Scientist: The target is an Hpt domain-containing protein from Eubacteriales: MDKEVFLALLEDSGVNISQALGRFMGNEALFLSFIGKLPEKLQFEPILQALEQEDEEEFYMRVHGLKGMAGNLSIESIHDCAQAILVEFRASKFQNKKKLLSLVEEARRESESLSDLIQQYQKEEKA

The starting nanobody, numbered sequentially along its chain, is: QGQLVESGGGLVQPGGSLRLSCADAGDFFGDYSMAWYRQAPGKERELVARIFWDGVAIYADFVKGRFTISRDNAKSTLYLQMNSLKPEDTAMYYCARDEGPRPRYGPSIYWGQGTRVTVSA

Folding the sequences together gives this model.
């Protein structure tokens, strides 16, 4: 797919393209290079393991990192998911593990959908 | 959220150098992009440089080649090395932590108090 179609699909997936480009001072190539690294950065196994082990520090650190990364790239869908996890965690820690797990799985689904789109674009660039 | 405290401003002659520092007392310094903004009297605040969590930096067109933004995550400190200063660089310089968009309100930027840079013969 061409770049303009990819950018439109990113926007449909919850990325605020105009805000992101403002943050990157109009450097679209640099923004896209950060986007291209997301499939390797959007790893949920450490978050899920911290939840299973009830490791407060690791869980909080990992989810906060996800929020920061998504926010800096204007990925509003994932940023909002990470924020919802943090709100629940601050309120109840692991007392509501079922709810925390549900919120983490929502963030994972959004992230996997985005990663699939990115990988499809990268694969077509090679072909 | 921690407080951002800038230092290192001052009076300098054209062609001189200054190093600005910004200490972040908050948690998770390494998770955010950090930036320097400036505001000259009667002008809007403008982005000078931004450094992302992985150390990649970008600069406004007017400062490329003269300024270098850097971060020390172990000390939770942001730096701006300013060389070849010109009178038009005279402004209040602000450290900023970009915490990303808020639901309903857009991006959330946390500001320091600022440090003054004056470039005058």
């Amino acid at each position: 797919m061409d770049k303009e179609v990819f950018l439109a699909l990113l926007e449909d997936s919850g990325v605020n393209i105009s805000q992101a480009l403002g943050r990157f001072m109009g450097n679209e190539a640099l923004f896209l290079s950060f986007i291209g690294k997301l499939p390797e950065k959007l790893q949920f196994e450490p978050i899920l393991q911290a939840l299973e082990q009830e490791d407060e520090e690791e869980f909080y650190m990992r989810v906060h990192g996800l929020k920061g990364m998504a926010g800096n790239l204007s990925i509003e869908s994932i940023h909002d998911c990470a924020q919802a996890i943090l709100v629940e965690f601050r309120a109840s820690k692991f007392q509501n593990k079922k709810k925390l797990l549900s919120l983490v799985e929502e963030a994972r689904r959004e992230s996997e959908s985005l990663s699939d789109l990115i990988q499809q674009y990268q694969k077509e660039e090679k072909a | 959220q921690g407080q951002l405290v800038e230092s290192g401003g001052g009076l300098v002659q054209p062609g001189g150098s200054l190093r600005l520092s910004c200490a972040d007392a908050g948690d998770f310094f390494g998770d955010y992009s950090m930036a320097w903004y400036r505001q000259a009297p009667g002008k809007e605040r403008e982005l000078v440089a931004r450094i992302f969590w992985d150390g990649v930096a970008i600069y406004a067109d007017f400062v490329k080649g003269r300024f270098t933004i850097s971060r020390d995550n172990a000390k939770s400190t942001l730096y701006l090395q300013m060389n070849s200063l010109k009178p038009e660089d005279t402004a209040m310089y602000y450290c900023a932590r970009d915490e990303g968009p808020r639901p309903r309100y857009g991006p959330s930027i946390y500001w320091g108090q600022g440090t003054r840079v004056t470039v005058s013969a």

All structures and binding effects here are computed, not measured, and may be mistaken.

In the binder's CDR3, P107 has no steady target contact. What does P107T do to complex formation?

Colleague: It is predicted to leave it about the same. Threonine finds no lasting contact either, so proline stays.

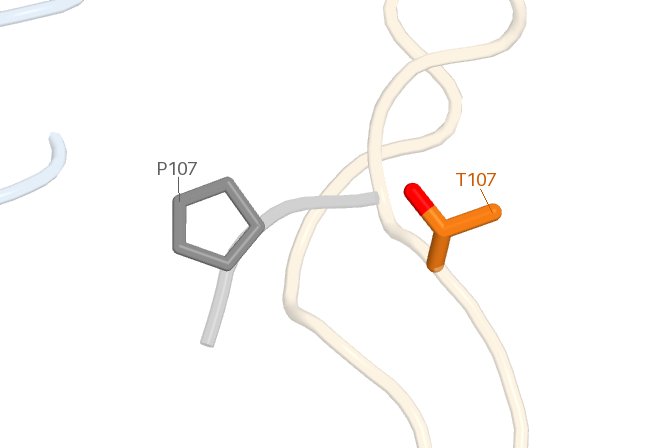
P107T, with the old side chain gray and the new orange; target residues, otherwise blue, are too distant to appear. Dashes in these pictures mark polar contacts in a single prediction; a bond that most other predictions lack is treated as absent in the text.

Scientist: I58 in CDR2 rests against target F24 and M25. Would I58L raise or lower binding?

Colleague: Neither is expected. Leucine keeps both contacts and reaches target L30, but the extra hydrophobic contact seems to add little. I58 stays.

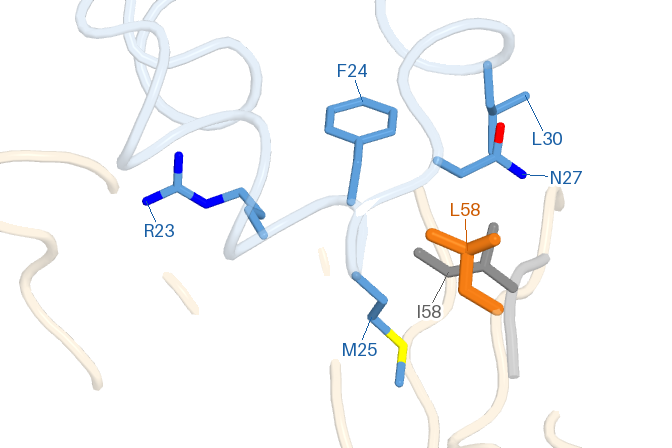
I58L beside target R23, F24, M25, N27 and L30.

Scientist: Back at the binder's unengaged P107, does P107I leave affinity unchanged?

Colleague: No, predicted affinity increases. Isoleucine lies against target Q19 and R23, and the backbone of binder G106 gains a hydrogen bond to Q19, though binder Y32 leaves target G68. Both Q19 and R23 have carbon-rich stems, which plausibly suit this nonpolar side chain. This becomes the best design so far.

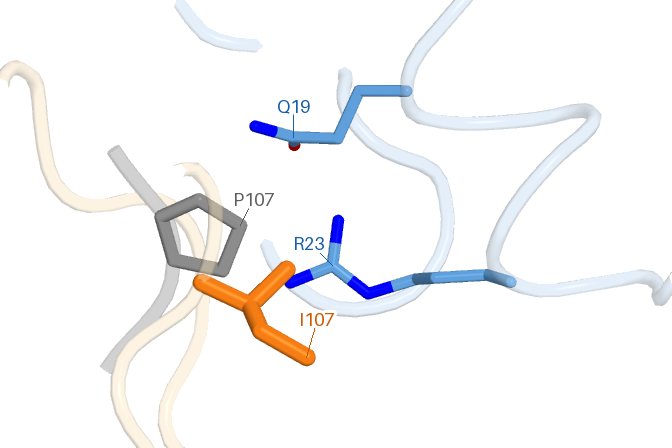
P107I beside target Q19 and R23.

Scientist: S33 in CDR1 hydrogen-bonds to target N72 through backbone and side chain. Does S33A push affinity up or down?

Colleague: Up, in the prediction. Alanine keeps the backbone bond and nestles against N72, and binder R50 no longer sits close to the like charge of target R23. Perhaps the hydroxyl's bond does not repay the cost of shedding water. S33A is carried forward.

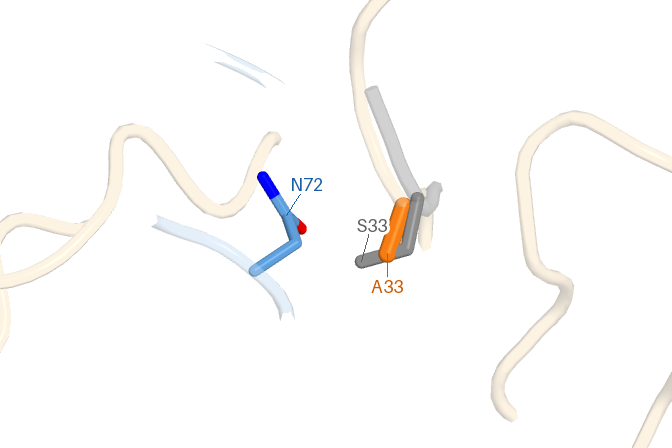
S33A beside target N72.

Scientist: Binder Y59 only grazes target M25, while I107 contacts target Q19 and R23. How do Y59A and I107R together affect complex formation?

Colleague: It is predicted to be strongly disfavoured. A59 still grazes M25, but R107 holds no steady contact, and binder D31 loses target H64. Repulsion from R23 could contribute, although the two edits cannot be separated. Neither is kept.

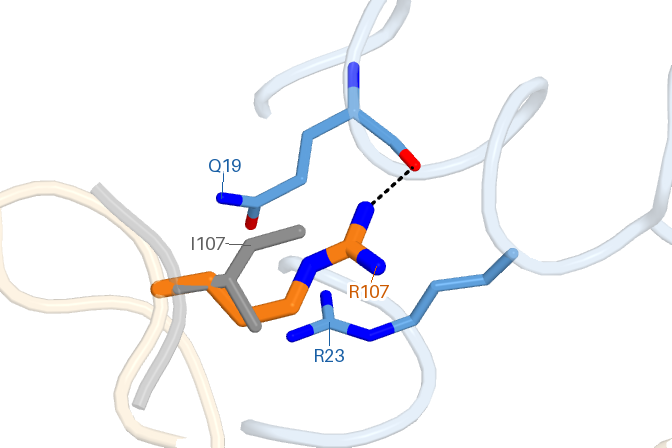
I107R with target Q19 and R23.

Scientist: D54 in CDR2 touches target F34. Would D54Y raise or lower binding?

Colleague: Lower it sharply, by the prediction. Tyrosine still touches F34, but the pose shifts. Despite new contacts elsewhere, binder Y32 loses target H64 and binder W53 loses F34. The ring may be too bulky for the original arrangement, so D54 stays.

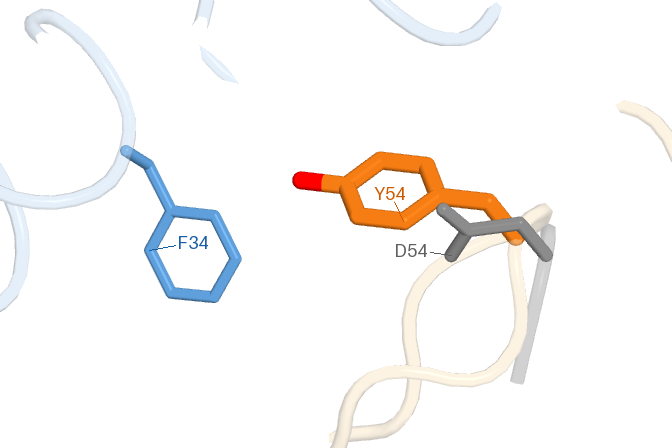
D54Y beside target F34, with the old binder laid onto the new pose.

Scientist: Binder F52 lies against target F24 and F34. Does F52M leave affinity intact?

Colleague: Yes, predicted affinity is about the same. Methionine meets both rings, suggesting that hydrophobic bulk matters more here than aromaticity. With no clear gain, F52 stays.

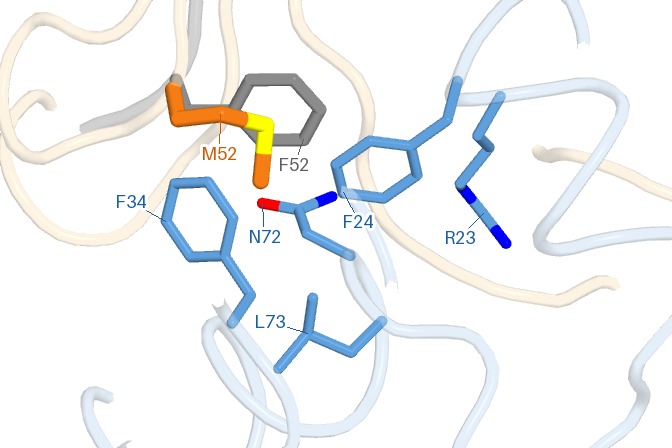
F52M among target R23, F24, F34, N72 and L73.

Scientist: Binder A33 sits against target N72, and I107 against target Q19 and R23. Do A33S and I107L together push affinity up or down?

Colleague: Far down, as modelled. Serine regains its side-chain bond to N72, but leucine has no stable contact, and binder Y32 loses target H64. Undoing the favourable alanine and losing the isoleucine's fit could both contribute. The variant is dropped.

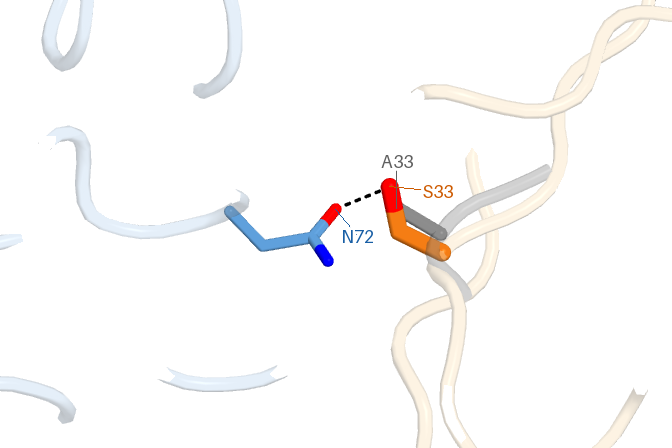
A33S beside target N72.

Scientist: F28 in CDR1 leans on target Y60 and H64, while E99 in CDR3 just brushes target H79. What do F28H and E99T do to complex formation?

Colleague: It is predicted to be much less favourable. Both positions keep their partners, but binder D98 loses its hold on target N72 and I107 leaves target Q19, despite new polar contacts elsewhere. Either the more polar ring or the change in CDR3 might be responsible. Neither is kept.

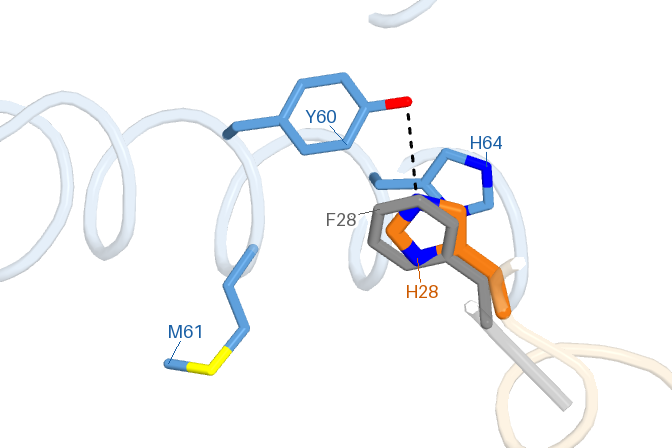
F28H beside target Y60, M61 and H64.

Scientist: W53 in CDR2 spans target F34, M69, N72 and L73. Would W53L raise or lower binding?

Colleague: Neither; binding is expected to stay about level. Leucine touches only N72, and binder D98 loses its backbone bond and packing there. The contacts do not explain why this costs so little. W53 stays.

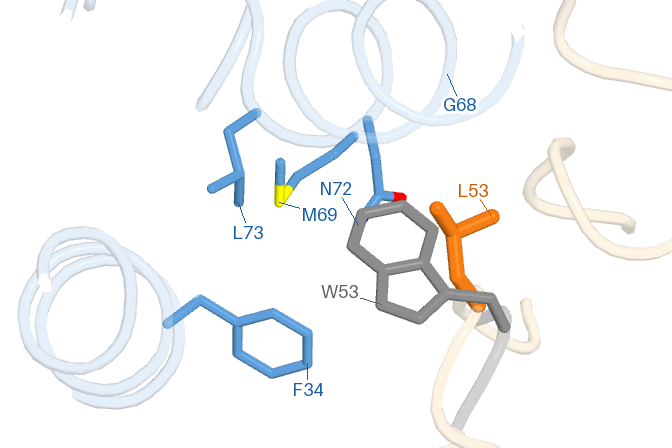
W53L among target F34, G68, M69, N72 and L73.

Scientist: With binder I107 against target Q19 and R23, does I107L alone leave affinity intact?

Colleague: No, predicted affinity drops steeply. Leucine keeps R23 but misses Q19, and binder D31 trades target H64 for G65. These side chains are isomers, so shape probably matters: isoleucine branches nearer the backbone. I107 stays.

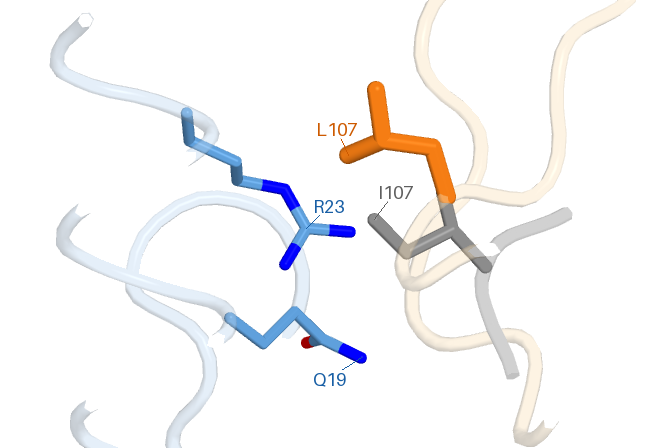
I107L beside target Q19 and R23.

Scientist: Binder I58 contacts target F24 and M25, and Y105 in CDR3 has no steady target partner. Do I58V and Y105G push affinity up or down?

Colleague: Up, as computed. Valine keeps both contacts, glycine makes none, and binder D98 gains a side-chain hydrogen bond to target N72. Glycine may let CDR3 settle better, but neither edit can take sole credit. Both enter the best design so far.

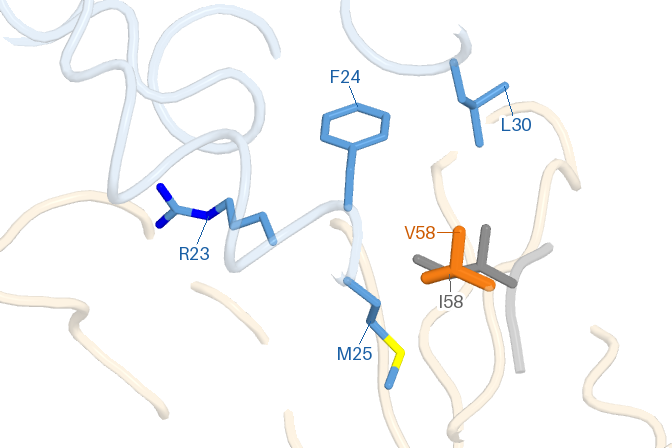
I58V beside target R23, F24, M25 and L30.

Scientist: V56 in CDR2 meets target L30 and F34. How does V56Y affect complex formation?

Colleague: It is predicted to be disfavoured. Tyrosine has the same partners, so the contacts offer no explanation, though a compact nonpolar group may fit this patch more easily. V56 stays.

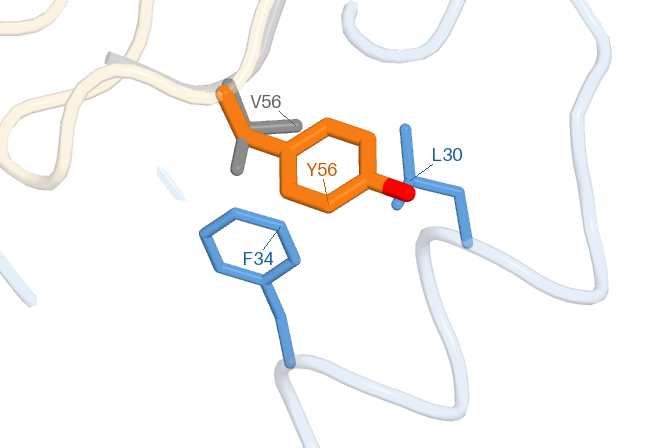
V56Y beside target L30 and F34.

Scientist: D98 in CDR3 forms a salt bridge with target R23 and both hydrogen-bonds and packs with target N72. Would D98G raise or lower binding?

Colleague: A large fall is predicted. Only the backbone bond to N72 survives. A new salt bridge between binder D54 and target K37 apparently cannot replace a carboxylate that ties two target residues together. D98 stays.

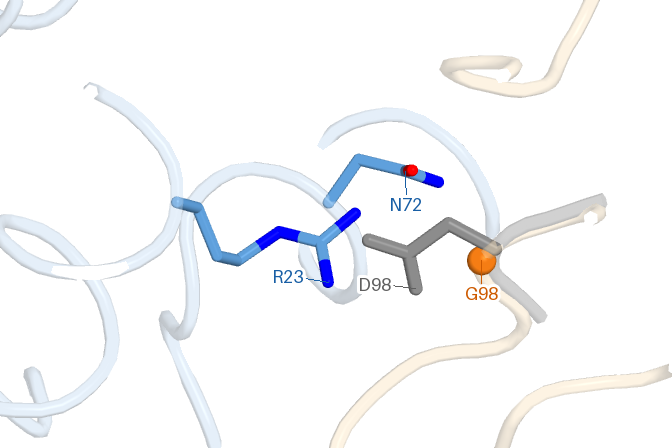
D98G beside target R23 and N72.

Scientist: Binder I107 still rests on target Q19 and R23. Does the reversal I107P leave affinity intact?

Colleague: No, modelled affinity drops. Proline only skims those residues, and binder D98 loses its side-chain bond to target N72. Isoleucine's packing seems to remain useful alongside the later edits, and it is retained.

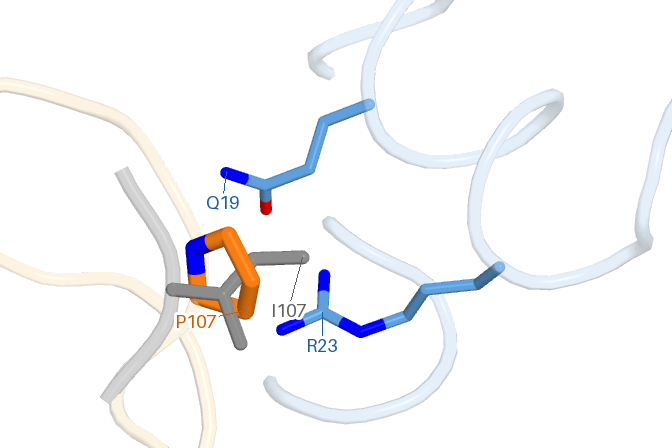
I107P beside target Q19 and R23.

Scientist: Binder W53 still covers target F34, M69, N72 and L73. With V58 and G105 now in the binder, does W53L push affinity up or down?

Colleague: Neither direction, the prediction suggests. Leucine again keeps only N72, while binder A33 and D98 loosen on N72 and V58 leaves target F24. The tolerance remains unexplained by the contacts, and W53 stays.

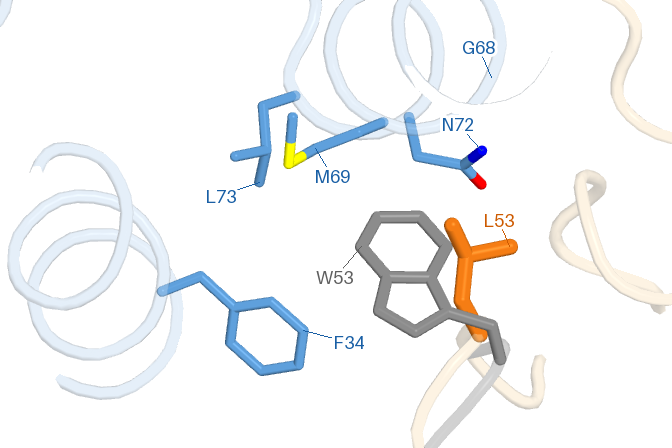
W53L with target F34, G68, M69, N72 and L73.

Scientist: Which design is best overall?

Colleague: The one carrying S33A, I58V, Y105G and P107I. It is predicted to bind far better than the start, with a confidently modelled interface: QGQLVESGGGLVQPGGSLRLSCADAGDFFGDYAMAWYRQAPGKERELVARIFWDGVAVYADFVKGRFTISRDNAKSTLYLQMNSLKPEDTAMYYCARDEGPRPRGGISIYWGQGTRVTVSA

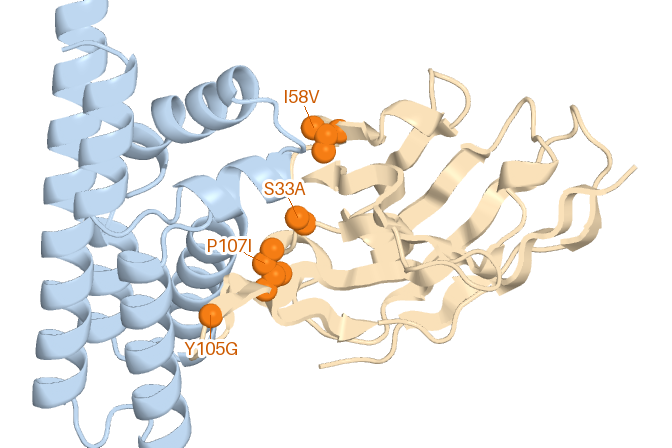
The final complex, with the target pale blue, the binder pale orange and the side chains changed from the start as orange spheres.

Scientist: What does this target want from a binder?

Colleague: The predictions favour a close fit around target Q19, R23 and N72. That means aspartate at binder position 98 to link R23 and N72, isoleucine at 107 against Q19 and R23, and alanine at 33 against N72.

They also favour nonpolar CDR2 side chains over target F24, M25, L30 and F34, with some latitude: methionine serves at 52, and leucine at 53 or 58. Valine at 58 and glycine at 105 are supported only as a pair. In CDR1, F28, D31 and Y32 gather around target H64, and several of the poorest variants lose contacts there.

The predictions argue against tyrosine at binder positions 54 and 56, removing the carboxylate at 98, and replacing isoleucine at 107, even with something as similar as leucine.